# Reading a nanobody interface on ketosteroid isomerase

An arginine stands at the end of a helix in our target, a ketosteroid isomerase from Actinomycetota, with its long, positively charged side chain available to a binder. Nearby loops and strands complete the site.

The target sequence is: MMTALTRLRDAMNRHDIDALLECFHEDYRSEQPAHPGRGFGGRDQVRTNWSAIFSGVPDFAADLVRHCQDEGEGWSEWRWTGTRRDGSLLDMAGVIIVGVRDGRISWGRLYLEPVEAPEETIDEAVQRMTGDAPGRSAPTR

The starting nanobody is: QVQLQESGGGLVQAGGSLRLSCAASGNIDDVLRYGWYRQAPGKEREFVAAIDDDGYTVYADSVKGRFTISRDNAKNTVYLQMNSLKPEDTAVYYCASAYLTYWGQGTQVTVSS

Structures and outcomes here all come from calculation, so every change in binding is a prediction that no experiment has checked. Residues are numbered sequentially along each chain, without an antibody numbering scheme.

At the outset, the nanobody's CDR2 loop meets target Arg14, CDR1 reaches Phe60 and Ala61, and CDR3 lies against Asp63, Arg79, Thr81 and Gly82. Framework residues touch target Pro58, Asp59 and Asp86. Each candidate adds one nanobody mutation to the baseline, the best design so far, and is compared with it.

## 1. D54Y

D54Y, in CDR2, is disfavored by the calculation. Binder Asp54 forms a salt bridge with target Arg14, whereas the tyrosine candidate cannot be placed reliably on the target. Losing that charge pairing is a plausible cause. The starting design remains the baseline.

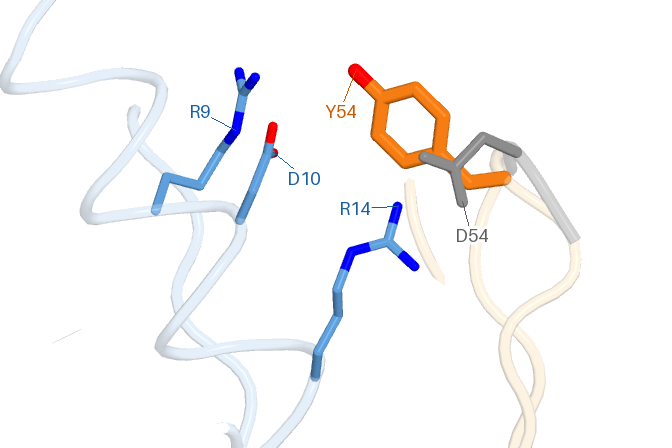
D54Y, with the old side chain in gray, the new one in orange, and target Arg9, Asp10 and Arg14 in blue. Here and below, any dashes link polar atoms that lie close in one sampled model; a bond that most other predictions lack is treated as absent in the text.

## 2. R33L

With R33L in CDR1, predicted binding is weaker. Binder Arg33 hydrogen-bonds to the backbone of target Phe60 and rests against Ala61. Leucine is shorter and has no side-chain donor, which may explain why the model finds no trustworthy arrangement for this complex. Arginine stays.

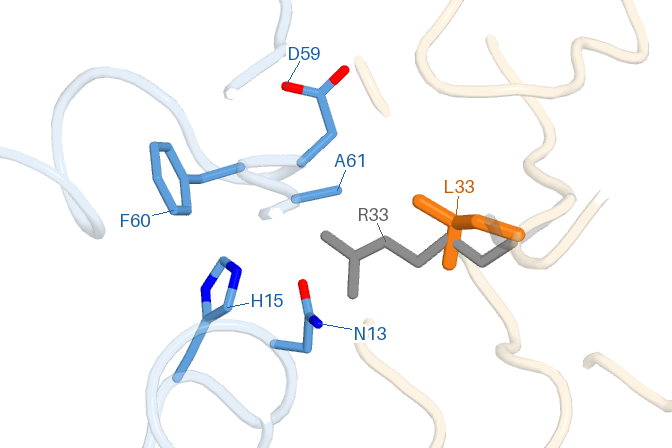
R33L laid onto the earlier design's pose, with target Asn13, His15, Asp59, Phe60 and Ala61.

## 3. Y99K

Y99K, in CDR3, leaves predicted binding about the same. Binder Tyr99 hydrogen-bonds to target Asp63 and lies against Asp63, Arg79 and Thr81. Lysine still touches Asp63 and Thr81 and forms a salt bridge with Asp63, but gives up Arg79. The gain and loss seem to cancel, and the baseline keeps tyrosine.

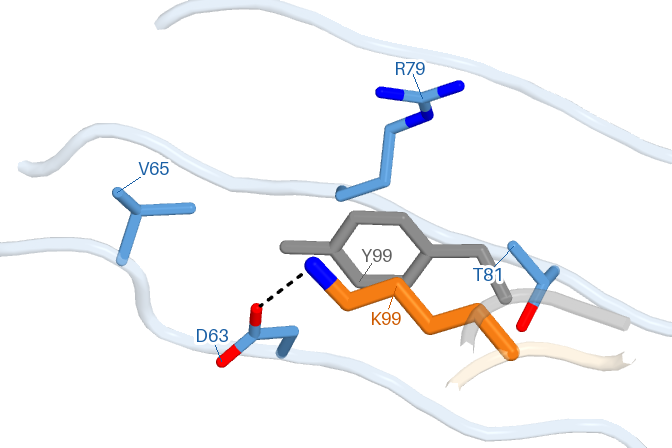
Y99K beside target Asp63, Val65, Arg79 and Thr81.

## 4. V31W

The calculation favors V31W, in CDR1. Binder Val31 has no lasting contact with the target, while tryptophan reaches Ala61 and Asp63. Its broad ring system probably fills a gap over this strand that valine is too small to span. This candidate becomes the baseline.

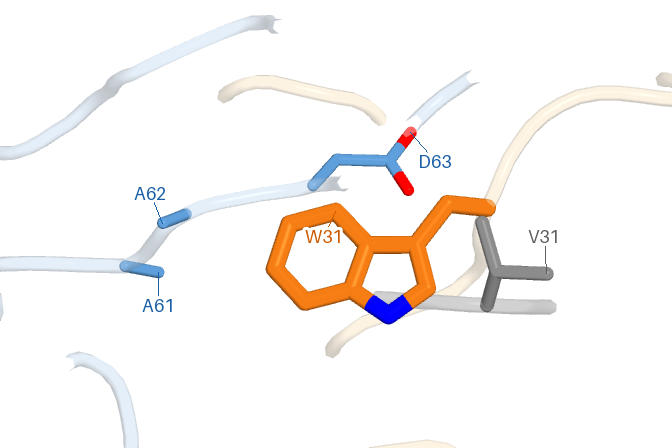
V31W beside target Ala61, Ala62 and Asp63.

## 5. D54Y

On the baseline carrying Trp31, D54Y makes the nanobody less likely to bind, by the model. Here neither the aspartate nor the tyrosine keeps a steady hold on the target, so the contacts do not explain the result. Asp54 is retained.

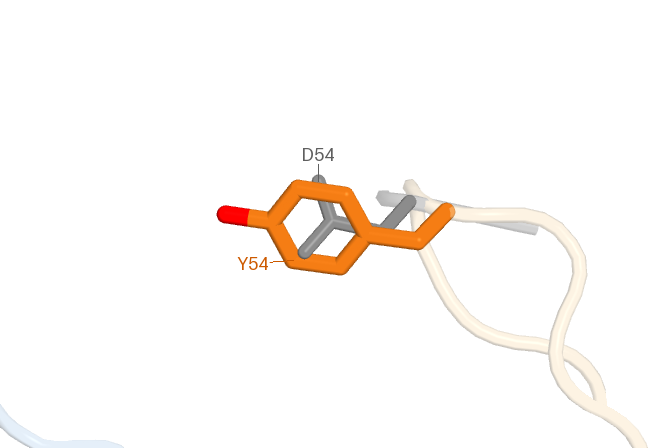
D54Y, with no target residue close enough to be drawn.

## 6. Y99E

Predicted binding is far weaker with Y99E. The hydrogen bond from binder Tyr99 to target Asp63 and its contacts with Arg79 and Thr81 give way to a complex the model cannot settle. Since lysine is tolerated here, the likely problem is a negative charge facing Asp63. The baseline is unchanged.

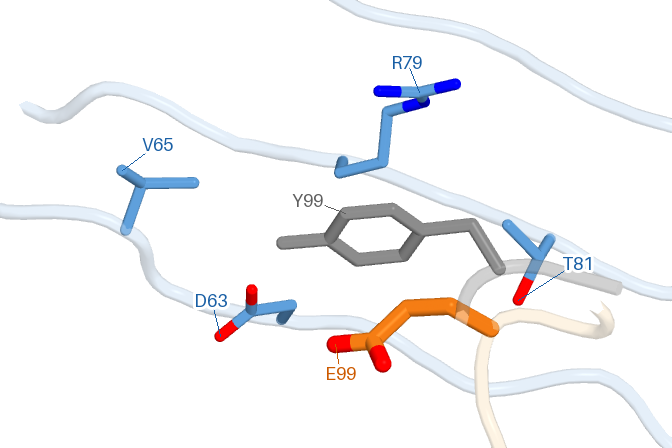
Y99E with target Asp63, Val65, Arg79 and Thr81.

## 7. Y56N

Y56N, in CDR2, gives stronger predicted binding. Binder Tyr56 touches and hydrogen-bonds to target Arg14. Asparagine instead hydrogen-bonds to Asp10 and nestles against Asp10, Asn13 and Arg14.

Other contacts move too. Binder Asp54 gains a salt bridge with target Arg9, binder Asp52 comes close to the like-charged target Asp10, and framework Glu44 leaves target Asp86. The smaller side chain may let CDR2 sit closer to the helix. Asn56 joins Trp31 in the baseline.

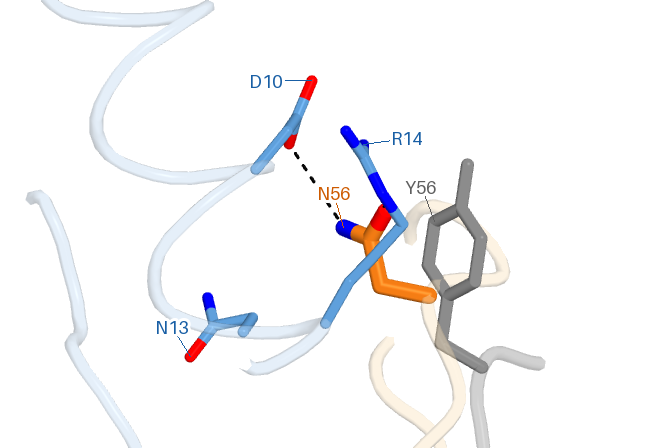
Y56N beside target Asp10, Asn13 and Arg14.

## 8. V58N

The calculation strongly disfavors V58N, in CDR2. Both valine and asparagine touch target His15, but with the mutation binder Asn56 loses its hydrogen bond and contact with target Asp10, and binder Asp52 moves away from Asp10 too. Valine's nonpolar, branched side chain may help position the loop, and it is kept.

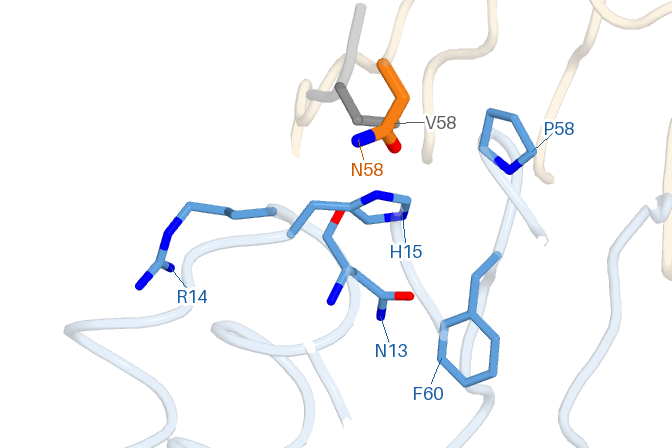
V58N among target Asn13, Arg14, His15, Pro58 and Phe60.

## 9. T57A

By the model, T57A in CDR2 makes binding less likely. Threonine and alanine alike only graze target Asn13 and Arg14, so the contacts offer no explanation. Threonine might support the loop's own shape, though that is conjecture. It stays in the baseline.

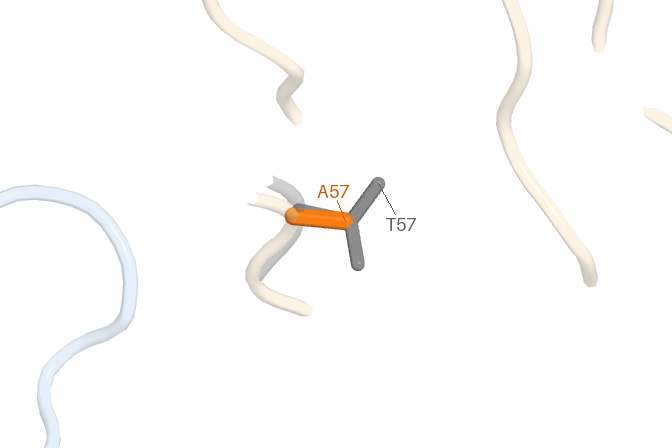
T57A, with no target residue near enough to appear.

## 10. R33T

R33T, in CDR1, weakens predicted binding greatly. In this baseline, binder Arg33 hydrogen-bonds to the backbone of target Asp59 and touches Ala61. The threonine candidate has no dependable placement. Taken with leucine, this suggests that the position needs a long side chain able to donate a hydrogen bond. Arg33 remains.

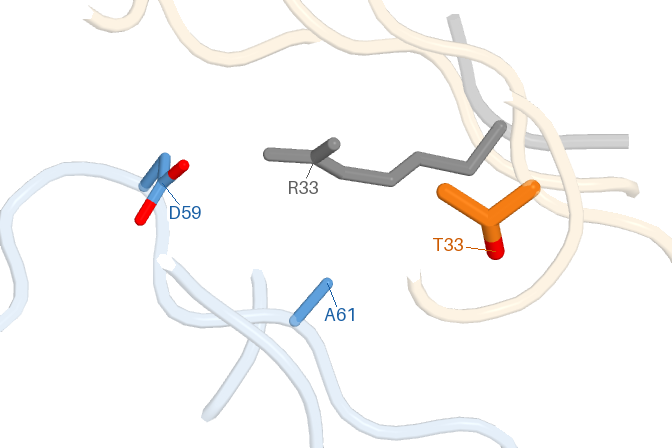
R33T with target Asp59 and Ala61.

## 11. W31I

With W31I, the nanobody is much less likely to bind, by the model. Binder Trp31 leans on target Asp63, while isoleucine makes no stable contact, and binder Asp52 also drifts from target Asp10. Isoleucine resembles the original valine, so greasiness without reach appears insufficient. Tryptophan is kept.

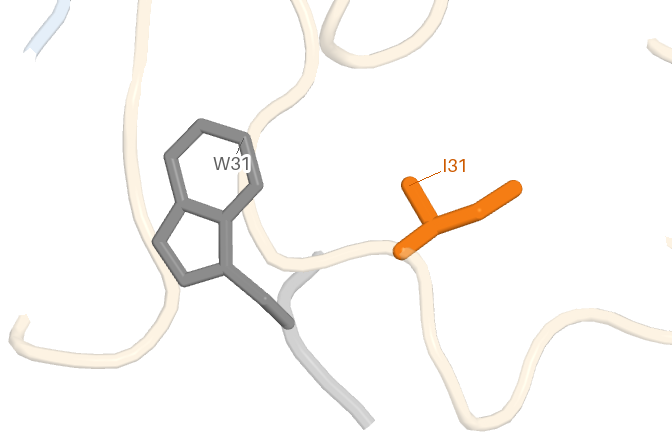
W31I, with the old binder laid onto the new pose and no target residue close enough to be drawn.

## 12. D54Y

On the baseline carrying Trp31 and Asn56, D54Y is favored by the calculation. Binder Asp54 has a salt bridge with target Arg9 but also sits near the negative Asp10. Tyrosine hydrogen-bonds to Arg9 and lies against it, apparently keeping that partner while shedding the repulsion.

The same mutation is disfavored in candidates 1 and 5, where position 54 has no contact with Arg9. Its value seems to depend on Asn56 first bringing the loop into place. Tyr54 enters the baseline.

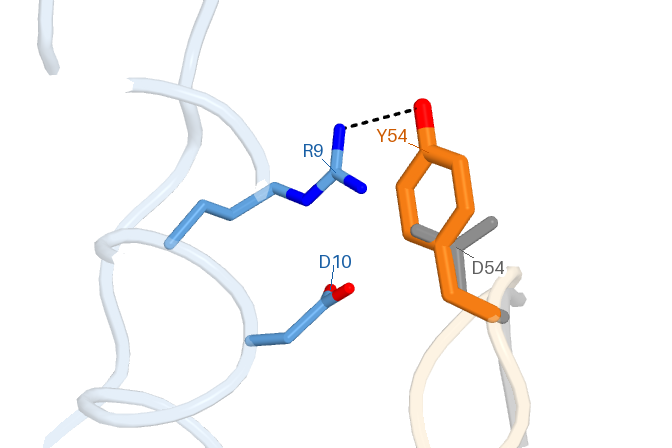
D54Y beside target Arg9 and Asp10.

## 13. N56D

Predicted binding falls sharply with N56D. Binder Asn56 now hydrogen-bonds to target Asp10 and Arg14 and touches Asn13. Aspartate forms a salt bridge with Arg14, but loses the Asn13 contact and sets its negative charge near Asp10, from which binder Asp52 also withdraws. The two side chains are nearly the same shape, so replacing a donor with a repelling charge is the probable cause. Asn56 stays.

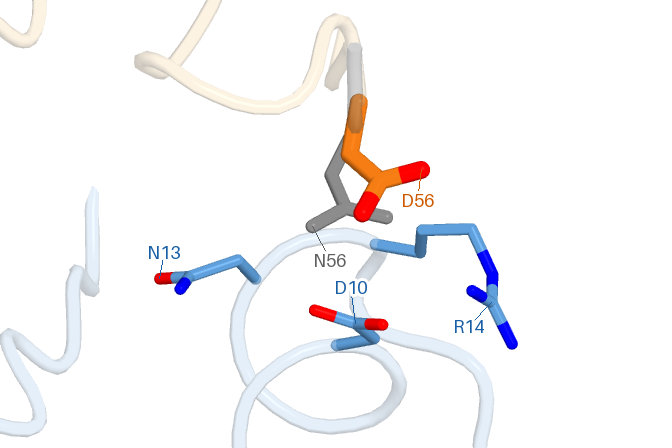
N56D with target Asp10, Asn13 and Arg14.

## 14. Y99E

Tried on the current baseline, Y99E is again heavily disfavored by the calculation. Binder Tyr99 still holds target Asp63, Arg79 and Thr81, and the glutamate candidate again yields no credible complex. The nearby positive Arg79 apparently cannot make up for facing Asp63. Tyrosine is retained.

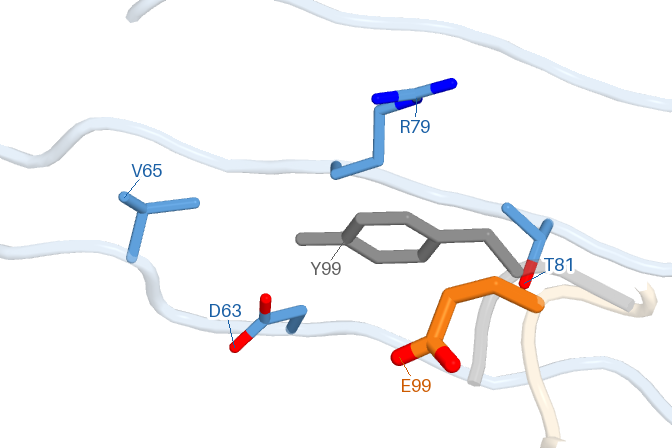
Y99E laid onto the earlier design's pose, with target Asp63, Val65, Arg79 and Thr81.

## 15. L100I

L100I, in CDR3, results in weaker predicted binding. Both isomers touch target Gly82, but with isoleucine the neighboring binder Tyr99 no longer rests against target Asp63. Branching closer to the backbone may nudge the loop out of position. The baseline keeps leucine.

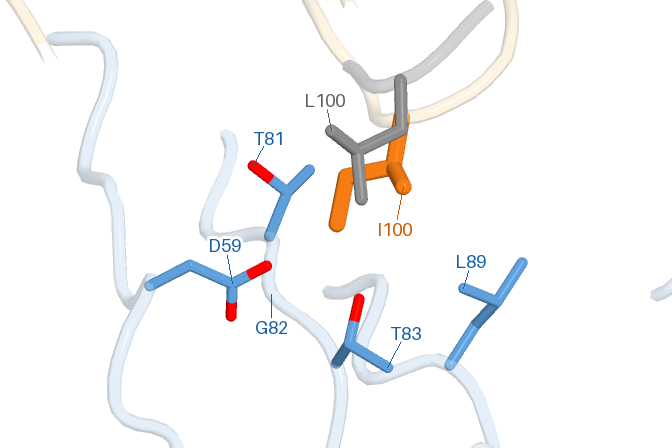
L100I among target Asp59, Thr81, Gly82, Thr83 and Leu89.

## 16. W31I

The calculation disfavors W31I with Tyr54 present as well. The tryptophan's contact with target Asp63 disappears, isoleucine offers no steady replacement, and binder Tyr99 also loses its close fit against Asp63. The two aromatic residues may support each other around this aspartate. Trp31 remains.

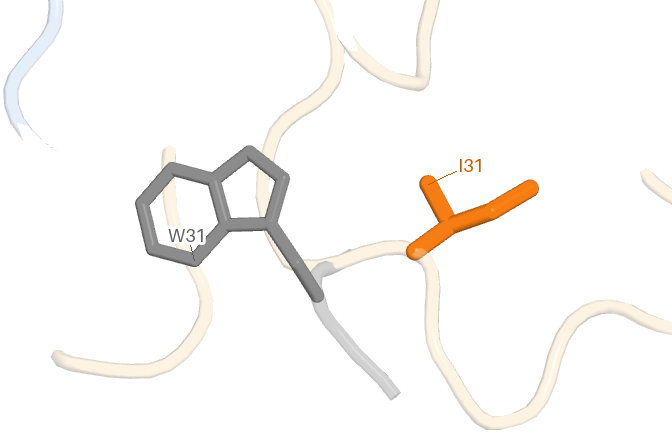
W31I, shown with the old binder laid onto the new pose and no target residue within drawing range.

## 17. Y99W

Y99W leaves the nanobody less likely to bind, by the model. Tryptophan keeps the tyrosine's contacts with target Arg79 and Thr81 but loses Asp63, hydrogen bond included, and binder Leu100 lets go of target Gly82. Tyrosine and lysine both engage Asp63, which seems to matter more than ring size. The baseline stands.

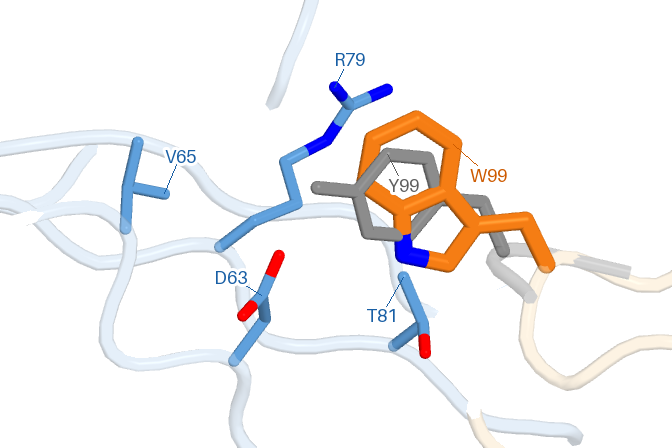
Y99W with target Asp63, Val65, Arg79 and Thr81.

## 18. N56S

With N56S, predicted binding is much weaker. Serine still touches target Asn13 and Arg14, but lacks the asparagine's hydrogen bonds to Asp10 and Arg14. A new hydrogen bond from binder Asp52 to target Asn13 does not compensate. Serine is probably too short to bridge these helix residues, and Asn56 is kept.

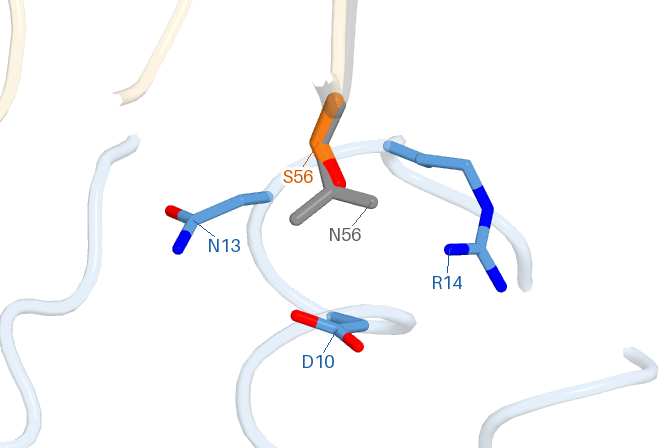
N56S beside target Asp10, Asn13 and Arg14.

## The resulting design

The best design overall is candidate 12, which carries V31W, Y56N and D54Y. Its predicted binding is far stronger than that of the starting nanobody, and the model is confident about the interface.

Its sequence is: QVQLQESGGGLVQAGGSLRLSCAASGNIDDWLRYGWYRQAPGKEREFVAAIDDYGNTVYADSVKGRFTISRDNAKNTVYLQMNSLKPEDTAVYYCASAYLTYWGQGTQVTVSS

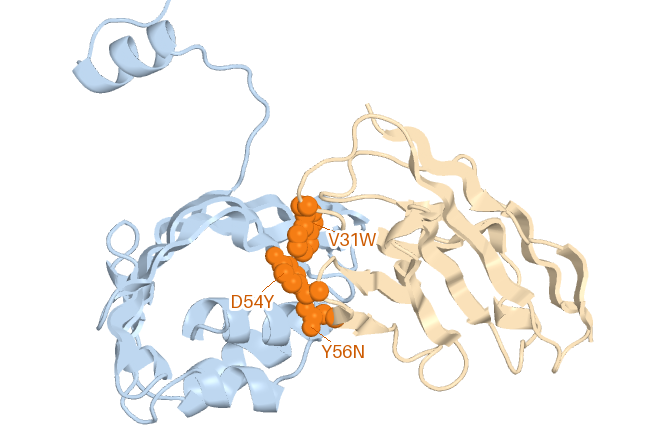
The whole final complex, with the target in pale blue, the binder in pale orange, and side chains that differ from the start as orange spheres.

## What this target wants from a binder

Around target Asp63, the predictions favor a large aromatic at binder position 31 and a side chain at 99 that can donate a hydrogen bond to the aspartate. Tyrosine serves at 99, and lysine does about as well on the starting design. Leucine at 100 covers target Gly82.

Along the target helix, they favor a neutral amide at binder position 56, bridging Asp10 and Arg14. With that asparagine in place, tyrosine at 54 suits target Arg9. Valine at 58, against target His15, and threonine at 57 are preferred to the replacements tried.

Between these patches, the predictions favor the long Arg33 reaching the target backbone near Asp59. Framework Tyr37 hydrogen-bonds to target Asp59 and Phe47 lies against Pro58 and Asp59, though neither binder position is tested. Nor is binder Asp52, which remains near the like-charged target Asp10.

The calculation argues against acidic residues at 56 and 99, where they face target aspartates, and against shorter side chains at 31, 33 and 56. It also disfavors the conservative-looking tryptophan at 99 and isoleucine at 100, both of which cost contact with target Asp63.